A minibinder against a Mucilaginibacter nucleotidyltransferase domain protein

The starting design is a 67-residue minibinder that lays two helices across a nucleotidyltransferase domain-containing protein from Mucilaginibacter. The structures and binding effects described here are model predictions, and experiments might show something different.

Target sequence: MDAIVADNLEEIKLLMQKHGVVKASLFGSAAKDTMTAESDVDFLVNFDSGLSIAEYGDNYFELIYALENLLQREVEIIAEKTLSNPYLIESINNSKVSLL

Starting binder: MSRFERLKLRFESLMEIAERLVEYLRKKRENGESGSASAEDASVRRIARRLHPRMRRQVRELAEALQ

Here is the predicted structure of the unmutated complex.
Amino acid sequence: MDAIVADNLEEIKLLMQKHGVVKASLFGSAAKDTMTAESDVDFLVNFDSGLSIAEYGDNYFELIYALENLLQREVEIIAEKTLSNPYLIESINNSKVSLL
Amino acid sequence: MSRFERLKLRFESLMEIAERLVEYLRKKRENGESGSASAEDASVRRIARRLHPRMRRQVRELAEALQ
């Protein structure tokens, strides 16, 4: 796990919980310790299923903005429920790092 | 997982939000509430404004990855 995430882990977890995230993992280059200066930080998340469309959409973007401000680089949020390709799911599961 | 596959996953997460917005607007028209202002309408417009530039970025990056 890249130091940018490890050094901010408690703040990341608090931001995720504040925005209705019930499960989160780090994946991609940050999870594999292969980040460059231009790499995005990719999180796989599950939001509380009870969120309205307004809550879900606002929380999705506000979480991205808060994490980008904290980490000083681009962040992407992938909703786990949108994954459908079993080979990609297995690949992510093999490299992901659980955060929450 | 390739850069191409990561960009596709990001796009699919954004598409889920877009589908929910479209469904909200469709139900609002079916209920005859078209044009009424509500607190939820303000949130939906904000979400759409945030969604548009991020989807444009992902589509551009996806197109570049295909070259």

The binder's first helix supplies most of the hydrophobic contact, with L9, L14, I17 and L21 covering a surface that runs from target I78 past Y60 and Y56 to I53. On the same helix, R10 pairs with target D40 and D42. The second helix sets L51 against target F61 and presents R46, R50, R54 and R57 to the target's acidic D58, E62, E68, E74 and E76.

Following R10K/R46E/L51F, the complex shows severely impaired predicted binding. No reliable pose emerges. Binder R46 forms a salt bridge with target D58, so a glutamate there plausibly brings repulsion, but the other changes could be just as responsible.

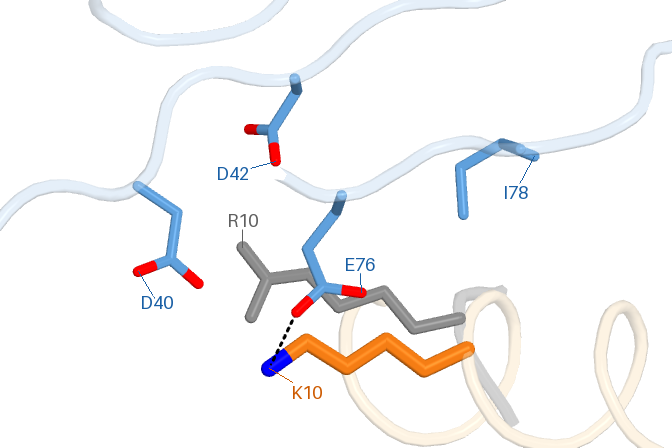
Binder R10K beside target D40, D42, E76 and I78, with the old side chain gray, the new one orange and target residues blue. Throughout, dashed lines are the polar contacts of just the one model drawn; the text follows the consensus of the predictions, so the two can differ.

Once R10K/E12Q/E40Y is introduced, the design is expected to be a much weaker binder, and it cannot be placed with confidence. In the starting design, binder E12 only grazes target T82 and binder E40 target I53 and A54. R10K is common to both variants so far, but neither isolates it.

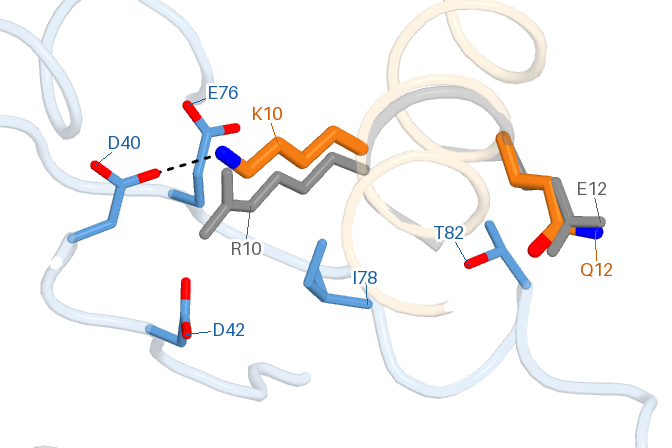
Binder R10K and E12Q with target D40, D42, E76, I78 and T82.

In the modelled complex, the R10Y variant binds more favorably than the starting design. The tyrosine gives up the salt bridges, hydrogen bonds to target D42 and lies against target E76 and I78, while binder S43 gains a hydrogen bond to target D58. A ring with a polar tip seems to suit this partly acidic, partly hydrophobic patch. This variant becomes the incumbent, on which further changes are made.

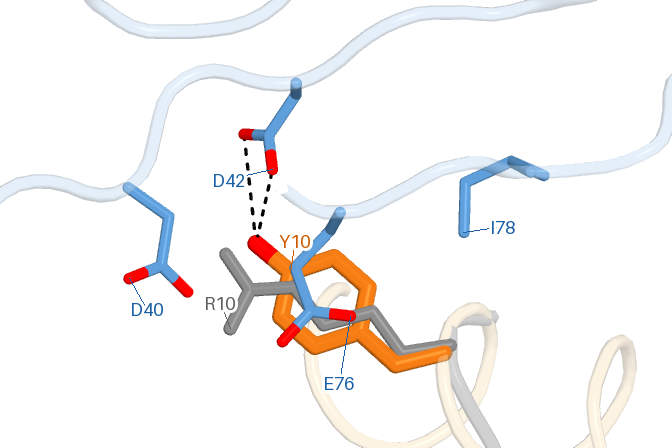
Binder R10Y among target D40, D42, E76 and I78.

For E5N/R20M/R50P, the predicted effect is strongly unfavorable, with no dependable pose. In the incumbent, binder E5 rests on target L88, R20 on target I53 and Y56, and R50 bridges target D58 and E62. Proline cannot make those bridges and tends to break a helix, making it the likeliest of the suspects.

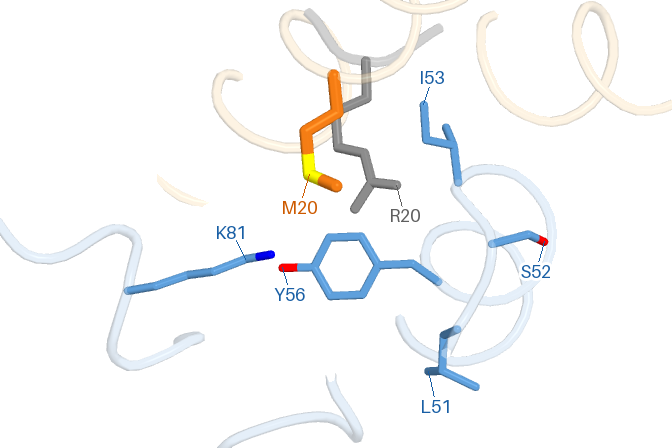
Binder R20M near target I53, Y56 and K81.

With R6S/E12N/R20E in place, computed binding is far weaker than for the incumbent. Binder positions 6 and 12 have little contact to lose. E20 still reaches target I53 but leaves Y56, and binder S13 loses its hydrogen bond to the backbone of target A79. Removing a positive charge near target K81 sounds helpful, yet any benefit is outweighed in this combination.

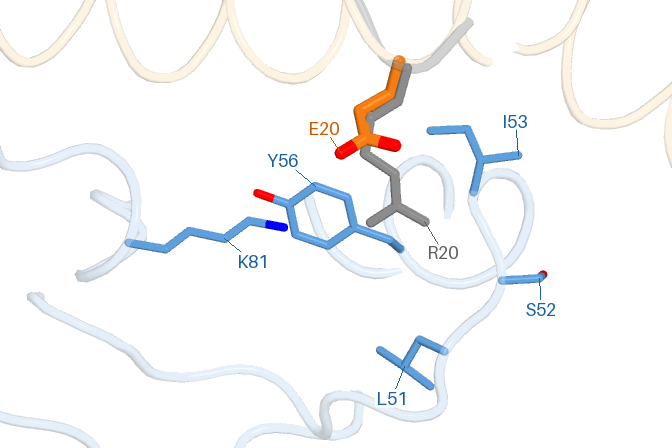
Binder R20E near target I53, Y56 and K81.

Following L51A, modelled binding is greatly impaired, and the binder has no well-defined placement. The leucine sits against target F61, and a lone methyl group is probably too small to fill that space.

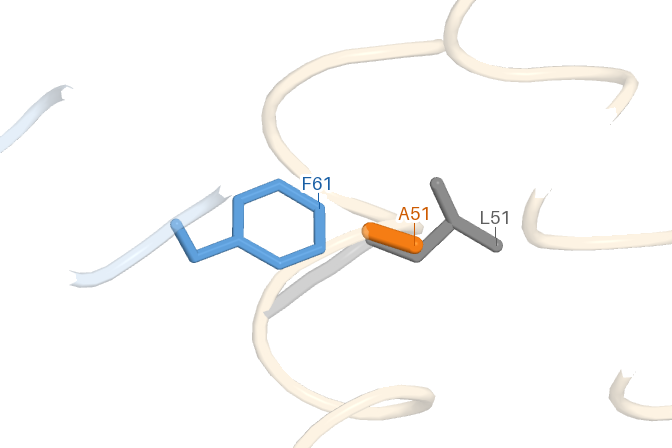
Binder L51A opposite target F61.

Once I47S is introduced, the design is predicted to bind more tightly. The isoleucine spans target A54, G57 and D58, whereas the serine nestles against G57. Binder V44 now reaches target A54, and binder S43 hydrogen bonds to that alanine's backbone. A small side chain facing glycine may let the helices draw closer. I47S joins R10Y in the incumbent.

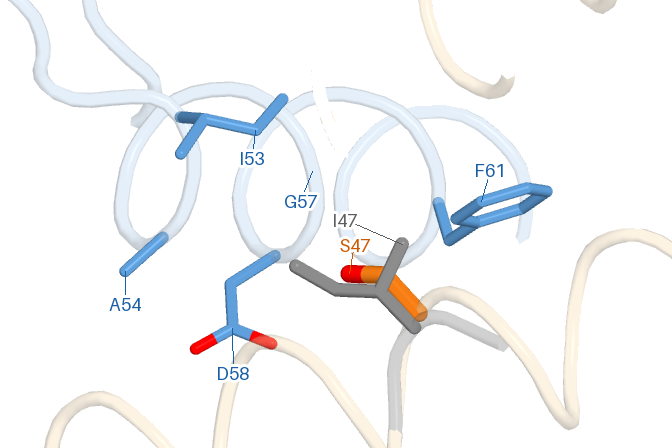
Binder I47S facing target A54, G57 and D58.

In the computed complex, the R50K variant binds much less favorably than the incumbent. Lysine still lies along target F61 and Y65, but the salt bridges to target D58 and E62 are gone. Charge alone appears insufficient: arginine's longer reach and broad guanidinium group probably let it engage both carboxylates.

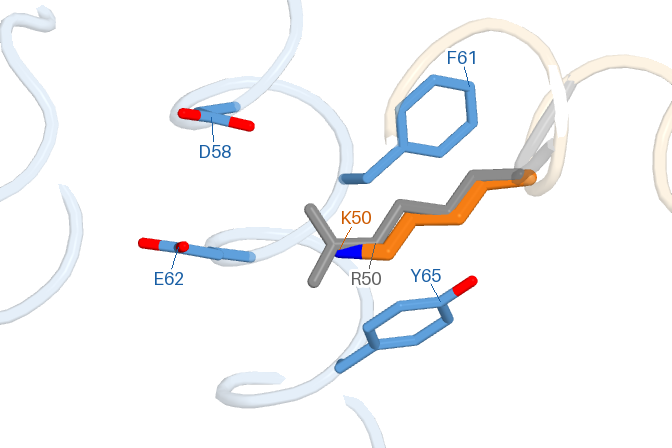
Binder R50K with target D58, F61, E62 and Y65.

For E5D/E16Y/R54K, the predicted effect on binding is favorable. Binder D5 stays on target L88. Y16 trades a hydrogen bond to target Y56 and a salt bridge to K81 for ring packing against target Y56, K81 and T82. Binder K54 keeps the bridge to target E76 and meets F61, while letting go of target I64, E68 and the V75 backbone. The added aromatic surface may offset the lost polar contacts, though no single change can be credited. All three are carried forward.

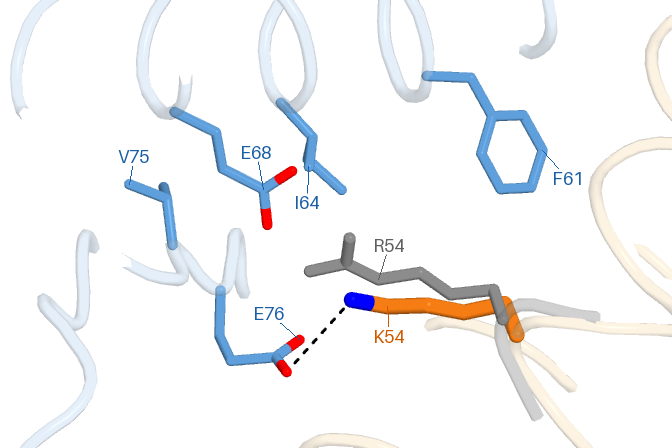
Binder R54K with target F61, I64, E68, V75 and E76.

With L9I/L25W/K27E in place, binding is expected to be far weaker than for the incumbent. There is no trustworthy pose to inspect. Only binder L9 has steady contacts beforehand, with target I78 and L88, although the other changes could disturb the binder's own fold.

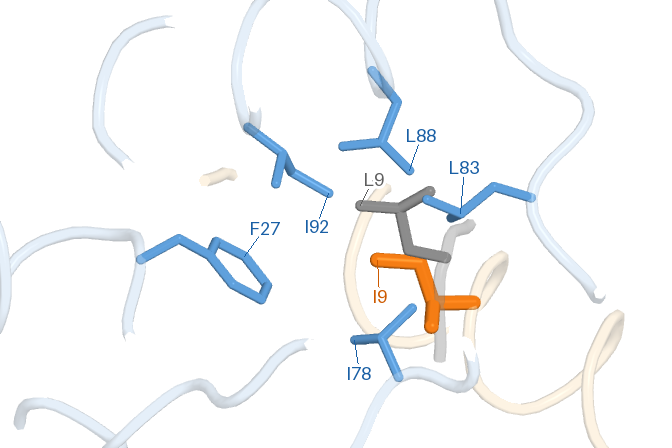
Binder L9I amid target F27, I78, L83, L88 and I92.

Following L51V, the complex shows essentially unchanged predicted binding, and the incumbent keeps its leucine. Valine preserves the contact with target F61. Taken with the alanine result, this suggests that the position needs some hydrophobic bulk but allows latitude in its shape.

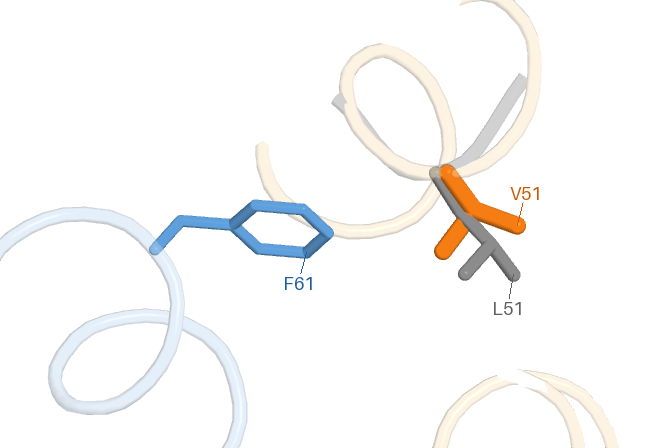
Binder L51V opposite target F61.

Once Y24W is introduced, the modelled design becomes a much weaker binder, without a convincing pose. The incumbent's Y24 leans on target I53. The larger indole may not fit there, though the contacts do not establish a cause.

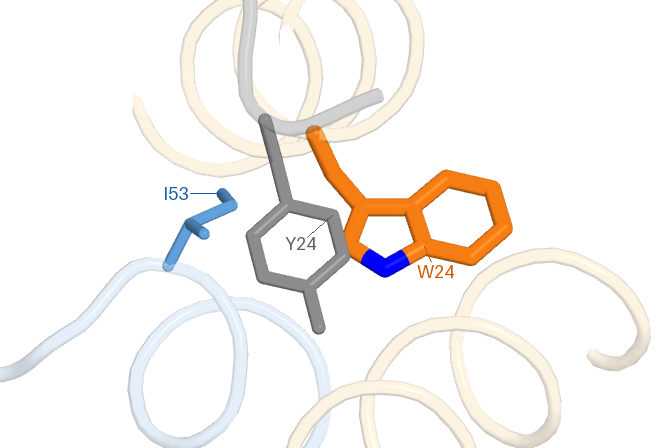
Binder Y24W beside target I53, with the variant laid onto the earlier design's pose.

In the predicted complex, the H52K variant binds about as favorably as the incumbent, and it is not adopted. Neither side chain makes lasting contact with the target, which is consistent with the neutral result, although binder S13 loses a hydrogen bond to target T82.

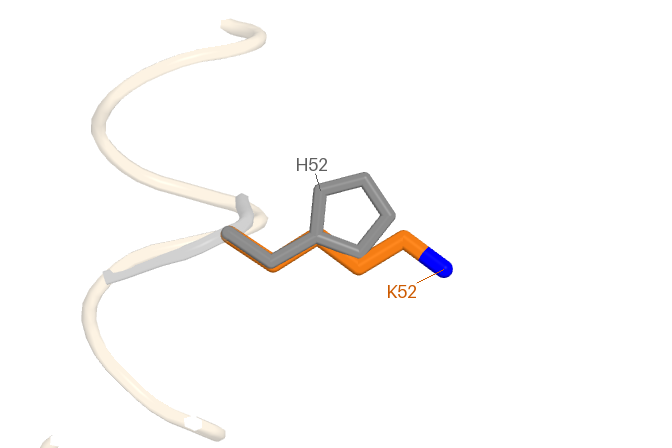
Binder H52K, with no target residue close enough to be drawn.

For L9I alone, the computed effect is strongly unfavorable. Leucine touches both target I78 and L88, whereas isoleucine keeps only L88. Farther away, binder S47 loses its hydrogen bond to the target D58 backbone, and binder R57 its bridge to target E74. Branching closer to the backbone may shift how the whole binder sits, and this change could suffice to explain the L9I/L25W/K27E result.

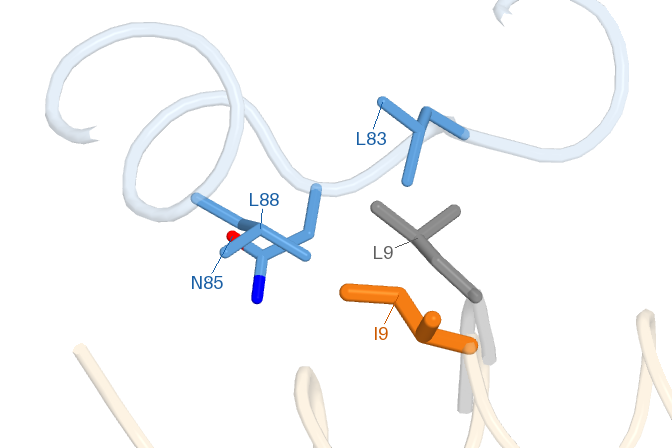
Binder L9I near target L83, N85 and L88, with the old binder laid onto the new pose.

With R50V in place, predicted binding is far weaker than for the incumbent, and no reliable pose is found. Valine cannot pair with target D58 and E62 and is probably too short to cover target F61 and Y65. As with lysine and proline, the result points to a need for arginine.

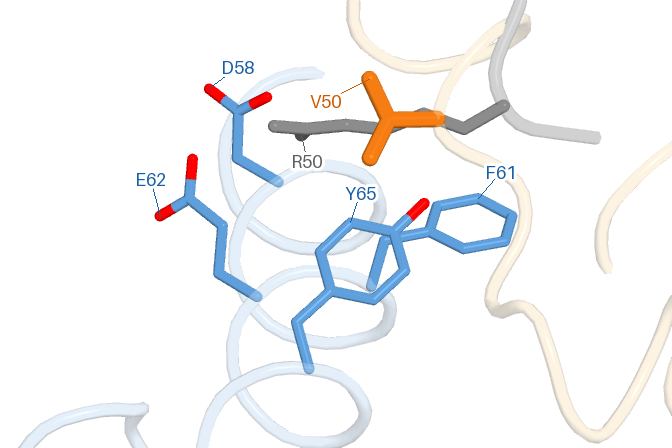
Binder R50V with target D58, F61, E62 and Y65, the variant laid onto the earlier design's pose.

Following E40K, computed binding is sharply impaired, and the binder's placement becomes uncertain. The glutamate only brushes target S52 and A54, so the contacts do not explain a loss this large.

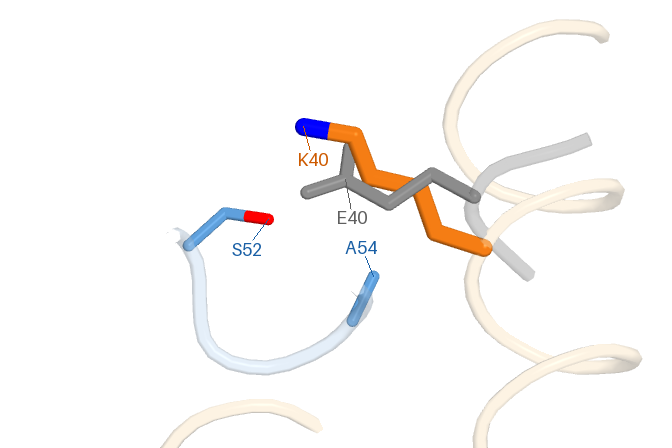
Binder E40K near target S52 and A54, with the variant laid onto the earlier design's pose.

The best design overall is E5D/R10Y/E16Y/I47S/R54K, which has a confidently modelled interface and is predicted to bind far better than the starting design.

Final binder: MSRFDRLKLYFESLMYIAERLVEYLRKKRENGESGSASAEDASVRRSARRLHPKMRRQVRELAEALQ

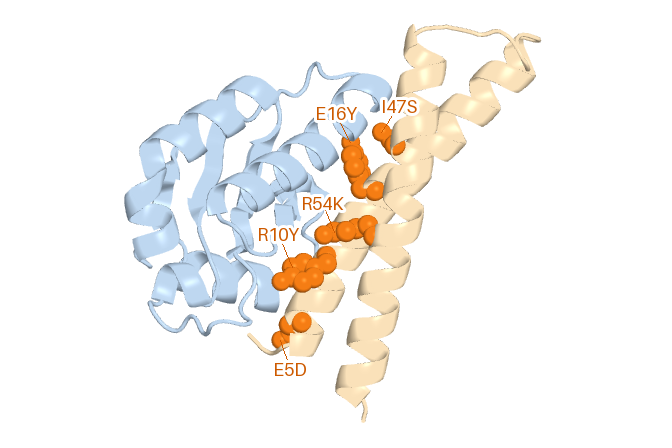
The whole final complex, with the target pale blue, the binder pale orange and side chains that differ from the start as orange spheres.

On the binder's first helix, the predictions favor closely fitted hydrophobic and aromatic side chains: leucine at 9 against target I78 and L88, tyrosine at 10 to hydrogen bond with target D42 while covering I78, and tyrosine at 24 on target I53. Binder L14, I17 and L21 fill out this face but are never varied, and Y16 is supported only together with D5 and K54. On the second helix, they favor a small serine at 47 opposite target G57, arginine at 50 for target D58 and E62, and leucine or valine at 51 on target F61. Basic residues at binder 46, 54 and 57 complete the match to the target's acids.

The changes to avoid on this evidence are replacing binder R50, cutting L51 down to alanine and reversing the charge of E40. Chemical similarity is no guarantee at this interface, since L9I, Y24W and R50K each bring a large predicted loss of binding on their own.